Tuning a minibinder against a poplar pentatricopeptide repeat protein

The target is a pentatricopeptide repeat-containing protein from Populus, or possibly one domain of it: MCAQNGASNEAIVLFNGMREAGPNPNKVTMIEVLSACSTIGALDLGKWVETHASERGLQHDVYVASELIDMYAKCGSLDDALGVFESMPHKNEVSWNAMISALAFHGQALEVLSLFRRMSKDNGTVQPNDITFIGVLSACVHVGLVDEGRQLFESMKLSFGLVPKVKHILAWLIFVCVQDF

The starting design is a 75-residue minibinder: SKRRRVLEGALALLAEADRVFDRTQHNFRRRNARAEEGEMSEEVLERARAEIEREEREEAELLRRANELVREYRQ

Here is the predicted structure of the unmutated complex.
């Protein structure tokens, strides 16, 4: 029994009903539908939402675009996620973190590191934060890049002035311990 | 082995914490979009904040339990 799938299907039904009967969906509605698409893997509906967002000039809104990136990644379409990300004229920490998380989810550790370096060098106005390091550390440990992950974990404090949280420490410790096997 | 099962338990708790965190990130995007659209009364804003805080506490508890298993593994 899947209570979340029931709620996600209901949200999709409500979105379709609203489209037929009432005002055009705003970005809040799009985000809710995209979240439901992520949960149930409704890639075709998600693509429809992207088309509709583009018709409304919302395809580059940071929150809509970031939700699209997440939806595409969870539906297994990393190429679509990357397309959305690269087309954004203005990126902030939300969009960068969404794309890093998408790449990490797909096991693309070298691409995550490349994107992280690009984020770090490309601007003085968007800096990696604790959410960024969740994605980067996760990517490294999933593929066994232990030395690179260690250096990144240390750089979190020494280069970026961030205090590692329990989540950063535990993820790192657990994956190091798994290497004992 | 018994030690392997302890570590596997910690991994499972971390994975569940990741799912809660992911849910929280969706809720942040939704909340921020609502604010930009002007769709939030003070009451709606407070409920959104409370929901996110509840999810953050759920994640913290999962991480606390995972930490206990990591300590057990390492002794």
């Amino acid at each position: 029994m899947c209570a979340q799938n029931g709620a996600s299907n209901e949200a999709i039904v409500l979105f379709n009903g609203m489209r037929e009967a009432g005002p055009n969906p705003n970005k809040v509605t799009m985000i809710e539908v995209l979240s439901a698409c992520s949960t149930i893997g409704a890639l075709d509906l998600g693509k429809w939402v992207e088309t509709h967002a583009s018709e409304r000039g919302l395809q580059h809104d940071v929150y809509v675009a970031s939700e699209l990136i997440d939806m595409y990644a969870k539906c297994g379409s990393l190429d679509d996620a990357l397309g959305v990300f690269e087309s954004m004229p203005h990126k902030n920490e939300v969009s960068w973190n969404a794309m890093i998380s998408a790449l990490a989810f797909h096991g693309q550790a070298l691409e995550v590191l490349s994107l992280f370096r690009r984020m770090s060098k490309d601007n003085g106005t968007v800096q990696p934060n604790d959410i960024t390091f969740i994605g980067v550390l996760s990517a490294c440990v999933h593929v066994g890049l232990v030395d690179e992950g260690r250096q990144l974990f240390e750089s979190m404090k020494l280069s970026f002035g961030l205090v590692p949280k329990v989540k950063h420490i535990l993820a790192w410790l657990i994956f190091v311990c798994v290497q004992d096997f | 082995s018994k030690r392997r099962r302890v570590l596997e338990g910690a991994l499972a708790l971390l994975a569940e914490a990741d799912r809660v965190f992911d849910r929280t990130q969706h809720n942040f995007r939704r909340r921020n979009a609502r604010a930009e659209e002007g769709e939030m009364s003070e009451e709606v804003l407070e409920r959104a904040r409370a929901e996110i805080e509840r999810e953050e506490r759920e994640e913290a508890e999962l991480l606390r339990r995972a930490n206990e298993l990591v300590r057990e593994y390492r002794q």

The site is mostly helical. At one end, the target's Asn26, Lys27, Val28 and Tyr63 meet the tip of the binder's first helix. The middle offers charges, including Glu32, Glu67, Asp70 and Lys74. Beyond Ile131 and Lys167 lies a hydrophobic stretch around Leu170, Ile174 and Cys177, which both binder helices reach.

All structures and binding changes here are computed, and none is measured. Each variant is compared with its parent, the best design so far.

1. Binder Ala33, in the first helix, rests against the target's Lys27 and Val28. Does A33E make this a weaker binder? Yes, far weaker, by the prediction. The variant cannot be placed on the target with confidence, so its contacts are unknown. A longer, charged side chain may be hard to bury beside Val28.

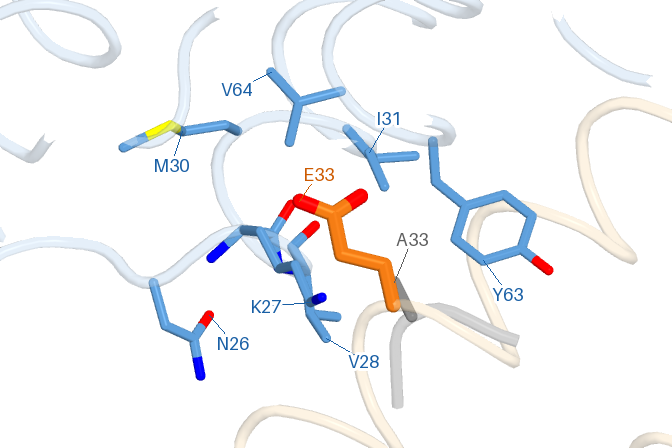
A33E laid onto the parent's pose near target Lys27 and Val28, with the old side chain gray, the new one orange and target residues blue. Each close-up shows one of several predicted models, with close polar atoms joined by dashes; the text goes by what most predictions agree on, which may be fewer bonds.

2. Glu39, in the binder's loop, hydrogen-bonds to target Asn26. Would E39G bind better or worse than the parent? Neither: the prediction is about the same. Glycine makes no lasting contact, which suggests that this bond at the rim is worth little.

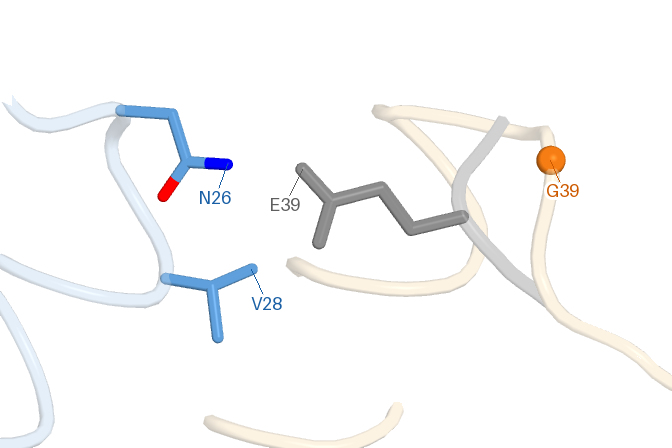
E39G with target Asn26 and Val28.

3. Arg30, in the binder's first helix, lies against target Glu32. Should we expect R30S to boost binding? No, expect essentially no change. Serine hydrogen-bonds to the same glutamate, so a long positive side chain seems optional here.

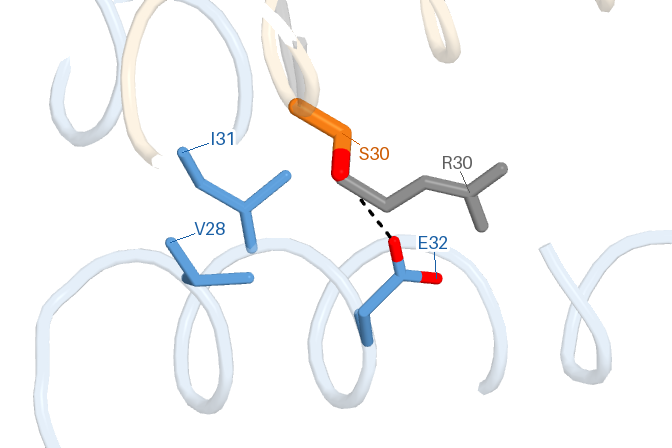
R30S with target Val28, Ile31 and Glu32.

4. Glu68, in the binder's second helix, has no stable contact with the target. Does E68G bind more tightly or more loosely? More tightly, in the model, and it becomes the parent. Glycine makes no contact either, but others shift. Binder Asp18 gains a hydrogen bond to target Ser138, and binder Phe21 reaches target Ile134, while binder Arg4 and Leu7 lose some packing. The effect is presumably indirect, and the contacts don't settle its cause.

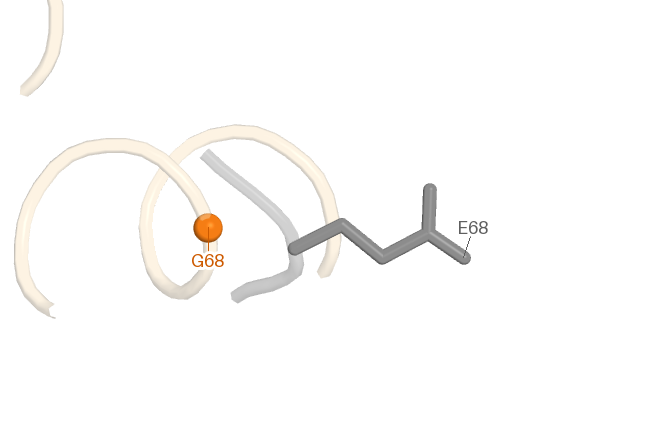
E68G, with no target residue close enough to draw.

5. Phe21, midway along the binder's first helix, sits on target Ile131 and Ile134. Would you expect F21K to destabilise the complex? Yes, the complex is likely destabilised. The isoleucine contacts disappear, and the lysine lands near target Lys167. Trading hydrophobic packing for a like-charge neighbour probably explains the decline.

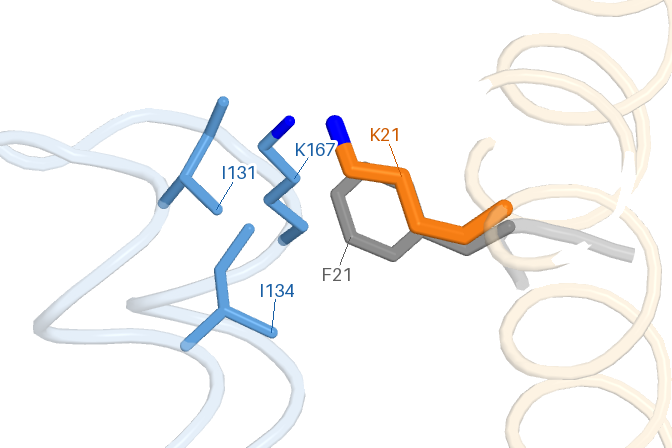
F21K with target Ile131, Ile134 and Lys167.

6. Asn32, in the binder's first helix, leans on target Tyr63. Does binding get worse or better with N32S? Most likely neither. Serine still meets the ring, so either small polar residue appears to serve.

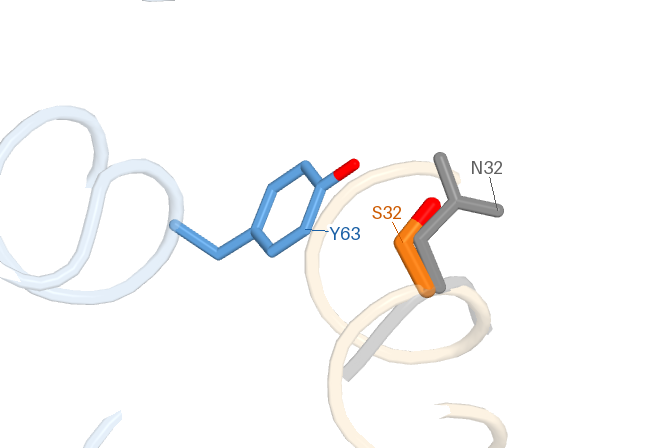
N32S with target Tyr63.

7. Glu36, late in the binder's first helix, touches target Tyr63 and forms a salt bridge with Lys27, but also sits near the negative Asp61. Does E36L weaken binding? Not weaker, just equivalent in the prediction. Leucine keeps the tyrosine contact and sheds both the attraction and the repulsion. Binder Glu37 now pairs with target Lys27, which may compensate.

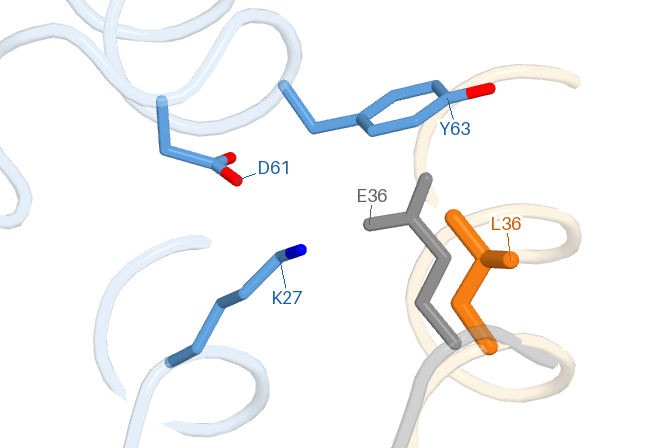
E36L with target Lys27, Asp61 and Tyr63.

8. Arg29, in the binder's first helix, lies across target Tyr63, Ser66 and Val94 and forms a salt bridge with Glu67. Would R29Y bind better or worse? Neither, as modelled. Tyrosine loses the salt bridge but covers the same patch, hinting that coverage matters more than charge.

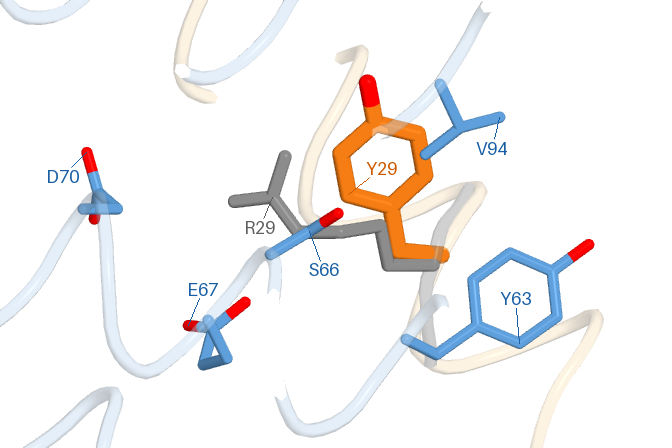
R29Y with target Tyr63, Ser66, Glu67 and Val94.

9. The parent still has Glu36, beside target Lys27, Asp61 and Tyr63. Should we expect a boost from E36K? No, binding is expected to hold steady. The lysine only grazes Tyr63, and binder Glu37 again takes over the bridge to target Lys27. With negative, hydrophobic and positive residues all comparable, position 36 looks permissive.

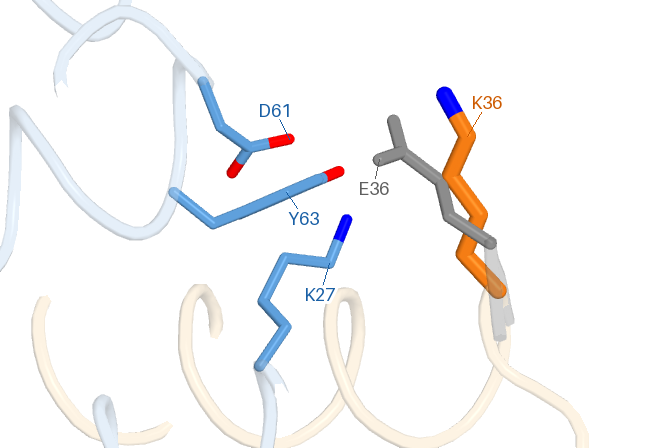
E36K with target Lys27, Asp61 and Tyr63.

10. Arg3, near the binder's N-terminus, holds no regular contact with the target. Does R3K bind more tightly or more loosely? It is predicted to bind about as well. Lysine keeps the charge and also stays clear of the target, so little changes.

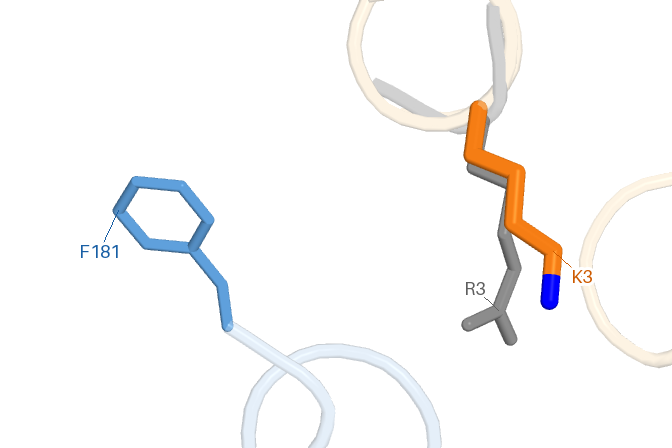
R3K with target Phe181.

11. Glu37, at the end of the binder's first helix, rests on target Lys27 and Val28. Would you expect E37K to destabilise the complex? Yes, the predicted loss is large. Lysine keeps those contacts and adds target Asn26, so lost packing is not the explanation. More likely, a positive charge is unwelcome against Lys27, where the glutamate offered a complementary one.

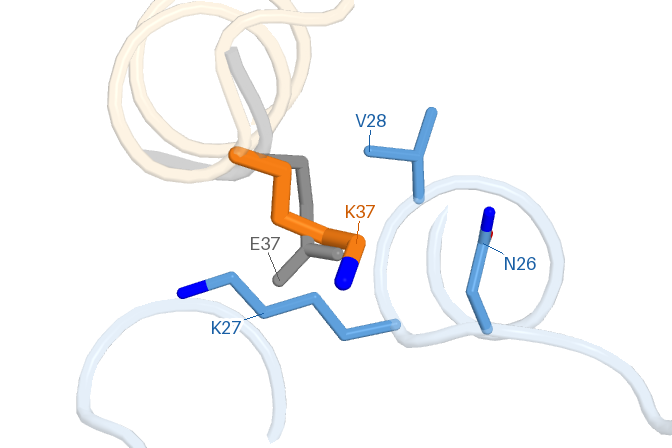
E37K with target Asn26, Lys27 and Val28.

12. Asp22, in the binder's first helix, forms a salt bridge with target Lys74 while sitting close to Asp70. Does binding get worse or better with D22K? Worse, most likely. The lysine just brushes target Ser101 and Phe105, and binder Asp18 loses its bond to target Ser138. The Lys74 bridge seems to be worth more than relief from the neighbouring acid.

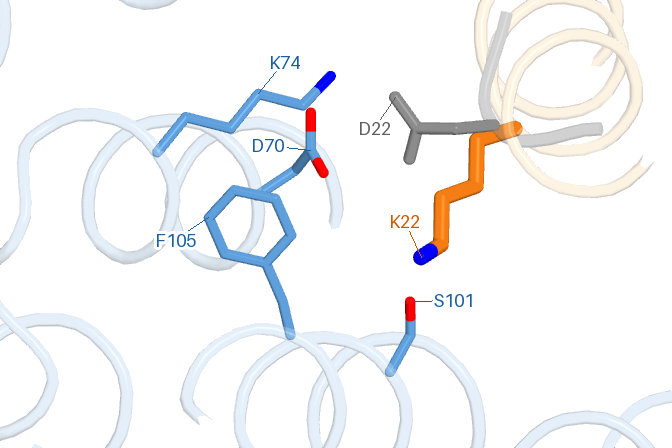
D22K with target Asp70, Lys74, Ser101 and Phe105.

13. Asn67, in the binder's second helix, contacts target Leu170. Does N67R make a weaker binder? No, the two are computed to be equivalent. Arginine skims target Ile169, Leu170 and Leu173, apparently without settling closely enough to add anything.

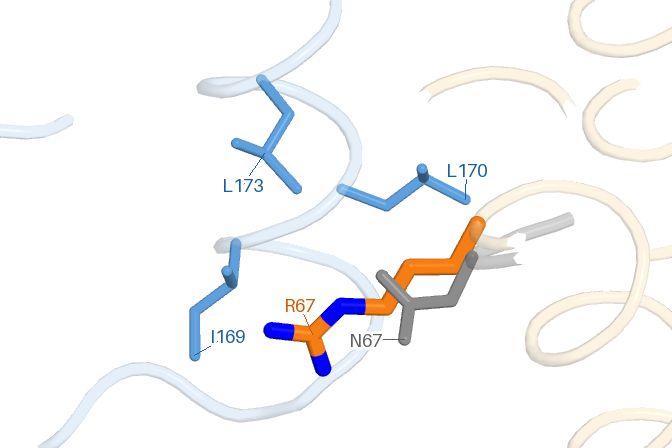
N67R with target Ile169, Leu170 and Leu173.

14. In the current parent, binder Ala33 touches target Lys27. Would A33V bind better or worse? The prediction is about level. Valine also reaches target Val28, Ile31 and Tyr63, while binder Leu63 and Asn67 lose hold of target Leu170, perhaps offsetting that packing. Since valine fits, glutamate's trouble here was probably its charge or length.

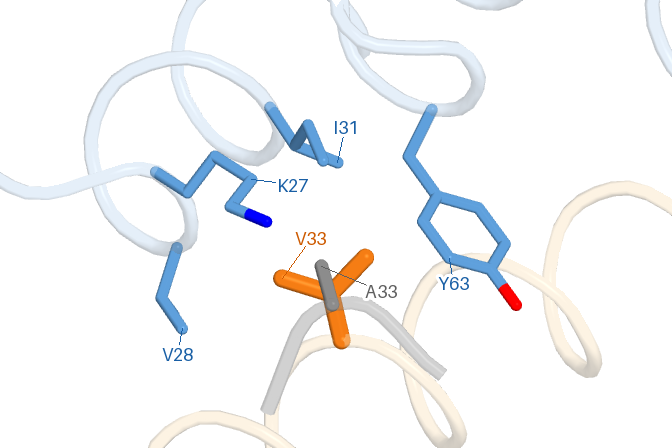
A33V with target Lys27, Val28, Ile31 and Tyr63.

15. Binder Arg30 forms a salt bridge with target Glu32 in this parent. Should we expect R30I to boost binding? No, expect much the same. Isoleucine gives up the bridge and lies against target Ile31 and Glu32. Like serine, it suggests that the charge is dispensable.

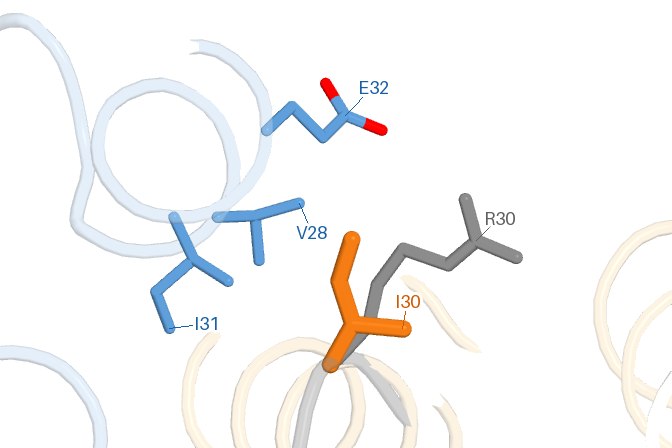
R30I with target Val28, Ile31 and Glu32.

16. Leu7, early in the binder's first helix, makes only glancing contact with target Ile174 and Val178. Does L7A bind more tightly or more loosely? Far more tightly, in the prediction, and it becomes the parent. Alanine itself only brushes target Ile174 and Cys177, but its neighbours gain contacts. Binder Arg3 forms a salt bridge with target Asp180, Val6 meets target Cys177, and Ala10 reaches target Leu173. Some contacts further along are lost, including binder Asp18's bond to target Ser138. Removing bulk plausibly lets the helix settle into a better position.

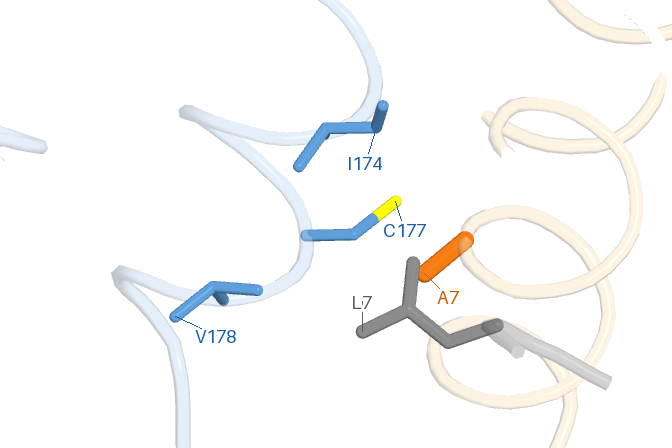
L7A with target Ile174, Cys177 and Val178.

17. Binder Ala10, one turn further along, now sits on target Leu173 and Ile174. Would you expect A10G to destabilise the complex? No, its stability likely stays the same. Glycine makes only light contact with target Leu170 and Ile174, and binder Val70 loses target Leu173. The contacts don't explain why this costs so little.

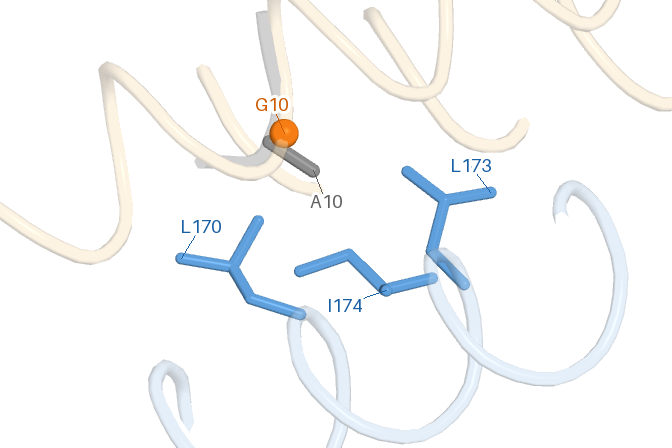
A10G with target Leu170, Leu173 and Ile174.

The best design is L7A+E68G, which has a confidently modelled interface and is predicted to bind far better than the start: SKRRRVAEGALALLAEADRVFDRTQHNFRRRNARAEEGEMSEEVLERARAEIEREEREEAELLRRANGLVREYRQ

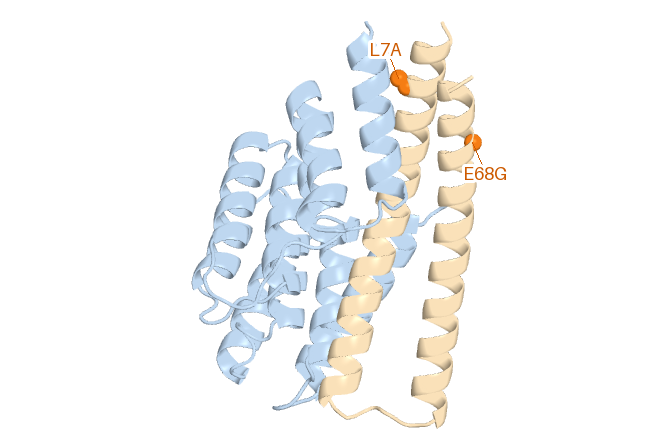
The final complex, with the target pale blue, the binder pale orange and the side chains that differ from the start as orange spheres.

So what does this target want? The predictions favor a hydrophobic residue at binder position 21, against target Ile131 and Ile134, and acids at 22 and 37, facing target Lys74 and Lys27. Avoid lysine at all three. Position 33 suits a compact nonpolar residue, alanine or valine, and glutamate is strongly disfavored.

Along the target's hydrophobic stretch, they favor alanine over leucine at binder position 7. In the final model, binder Val6, Leu11, Leu13, Leu14, Val70 and Tyr73 help cover that surface, though none was varied. Glycine is preferred to glutamate at 68, for unclear reasons. Binder positions 3, 10, 29, 30, 32, 36, 39 and 67 accept the substitutions tried, although position 3 was varied before Arg3 paired with target Asp180.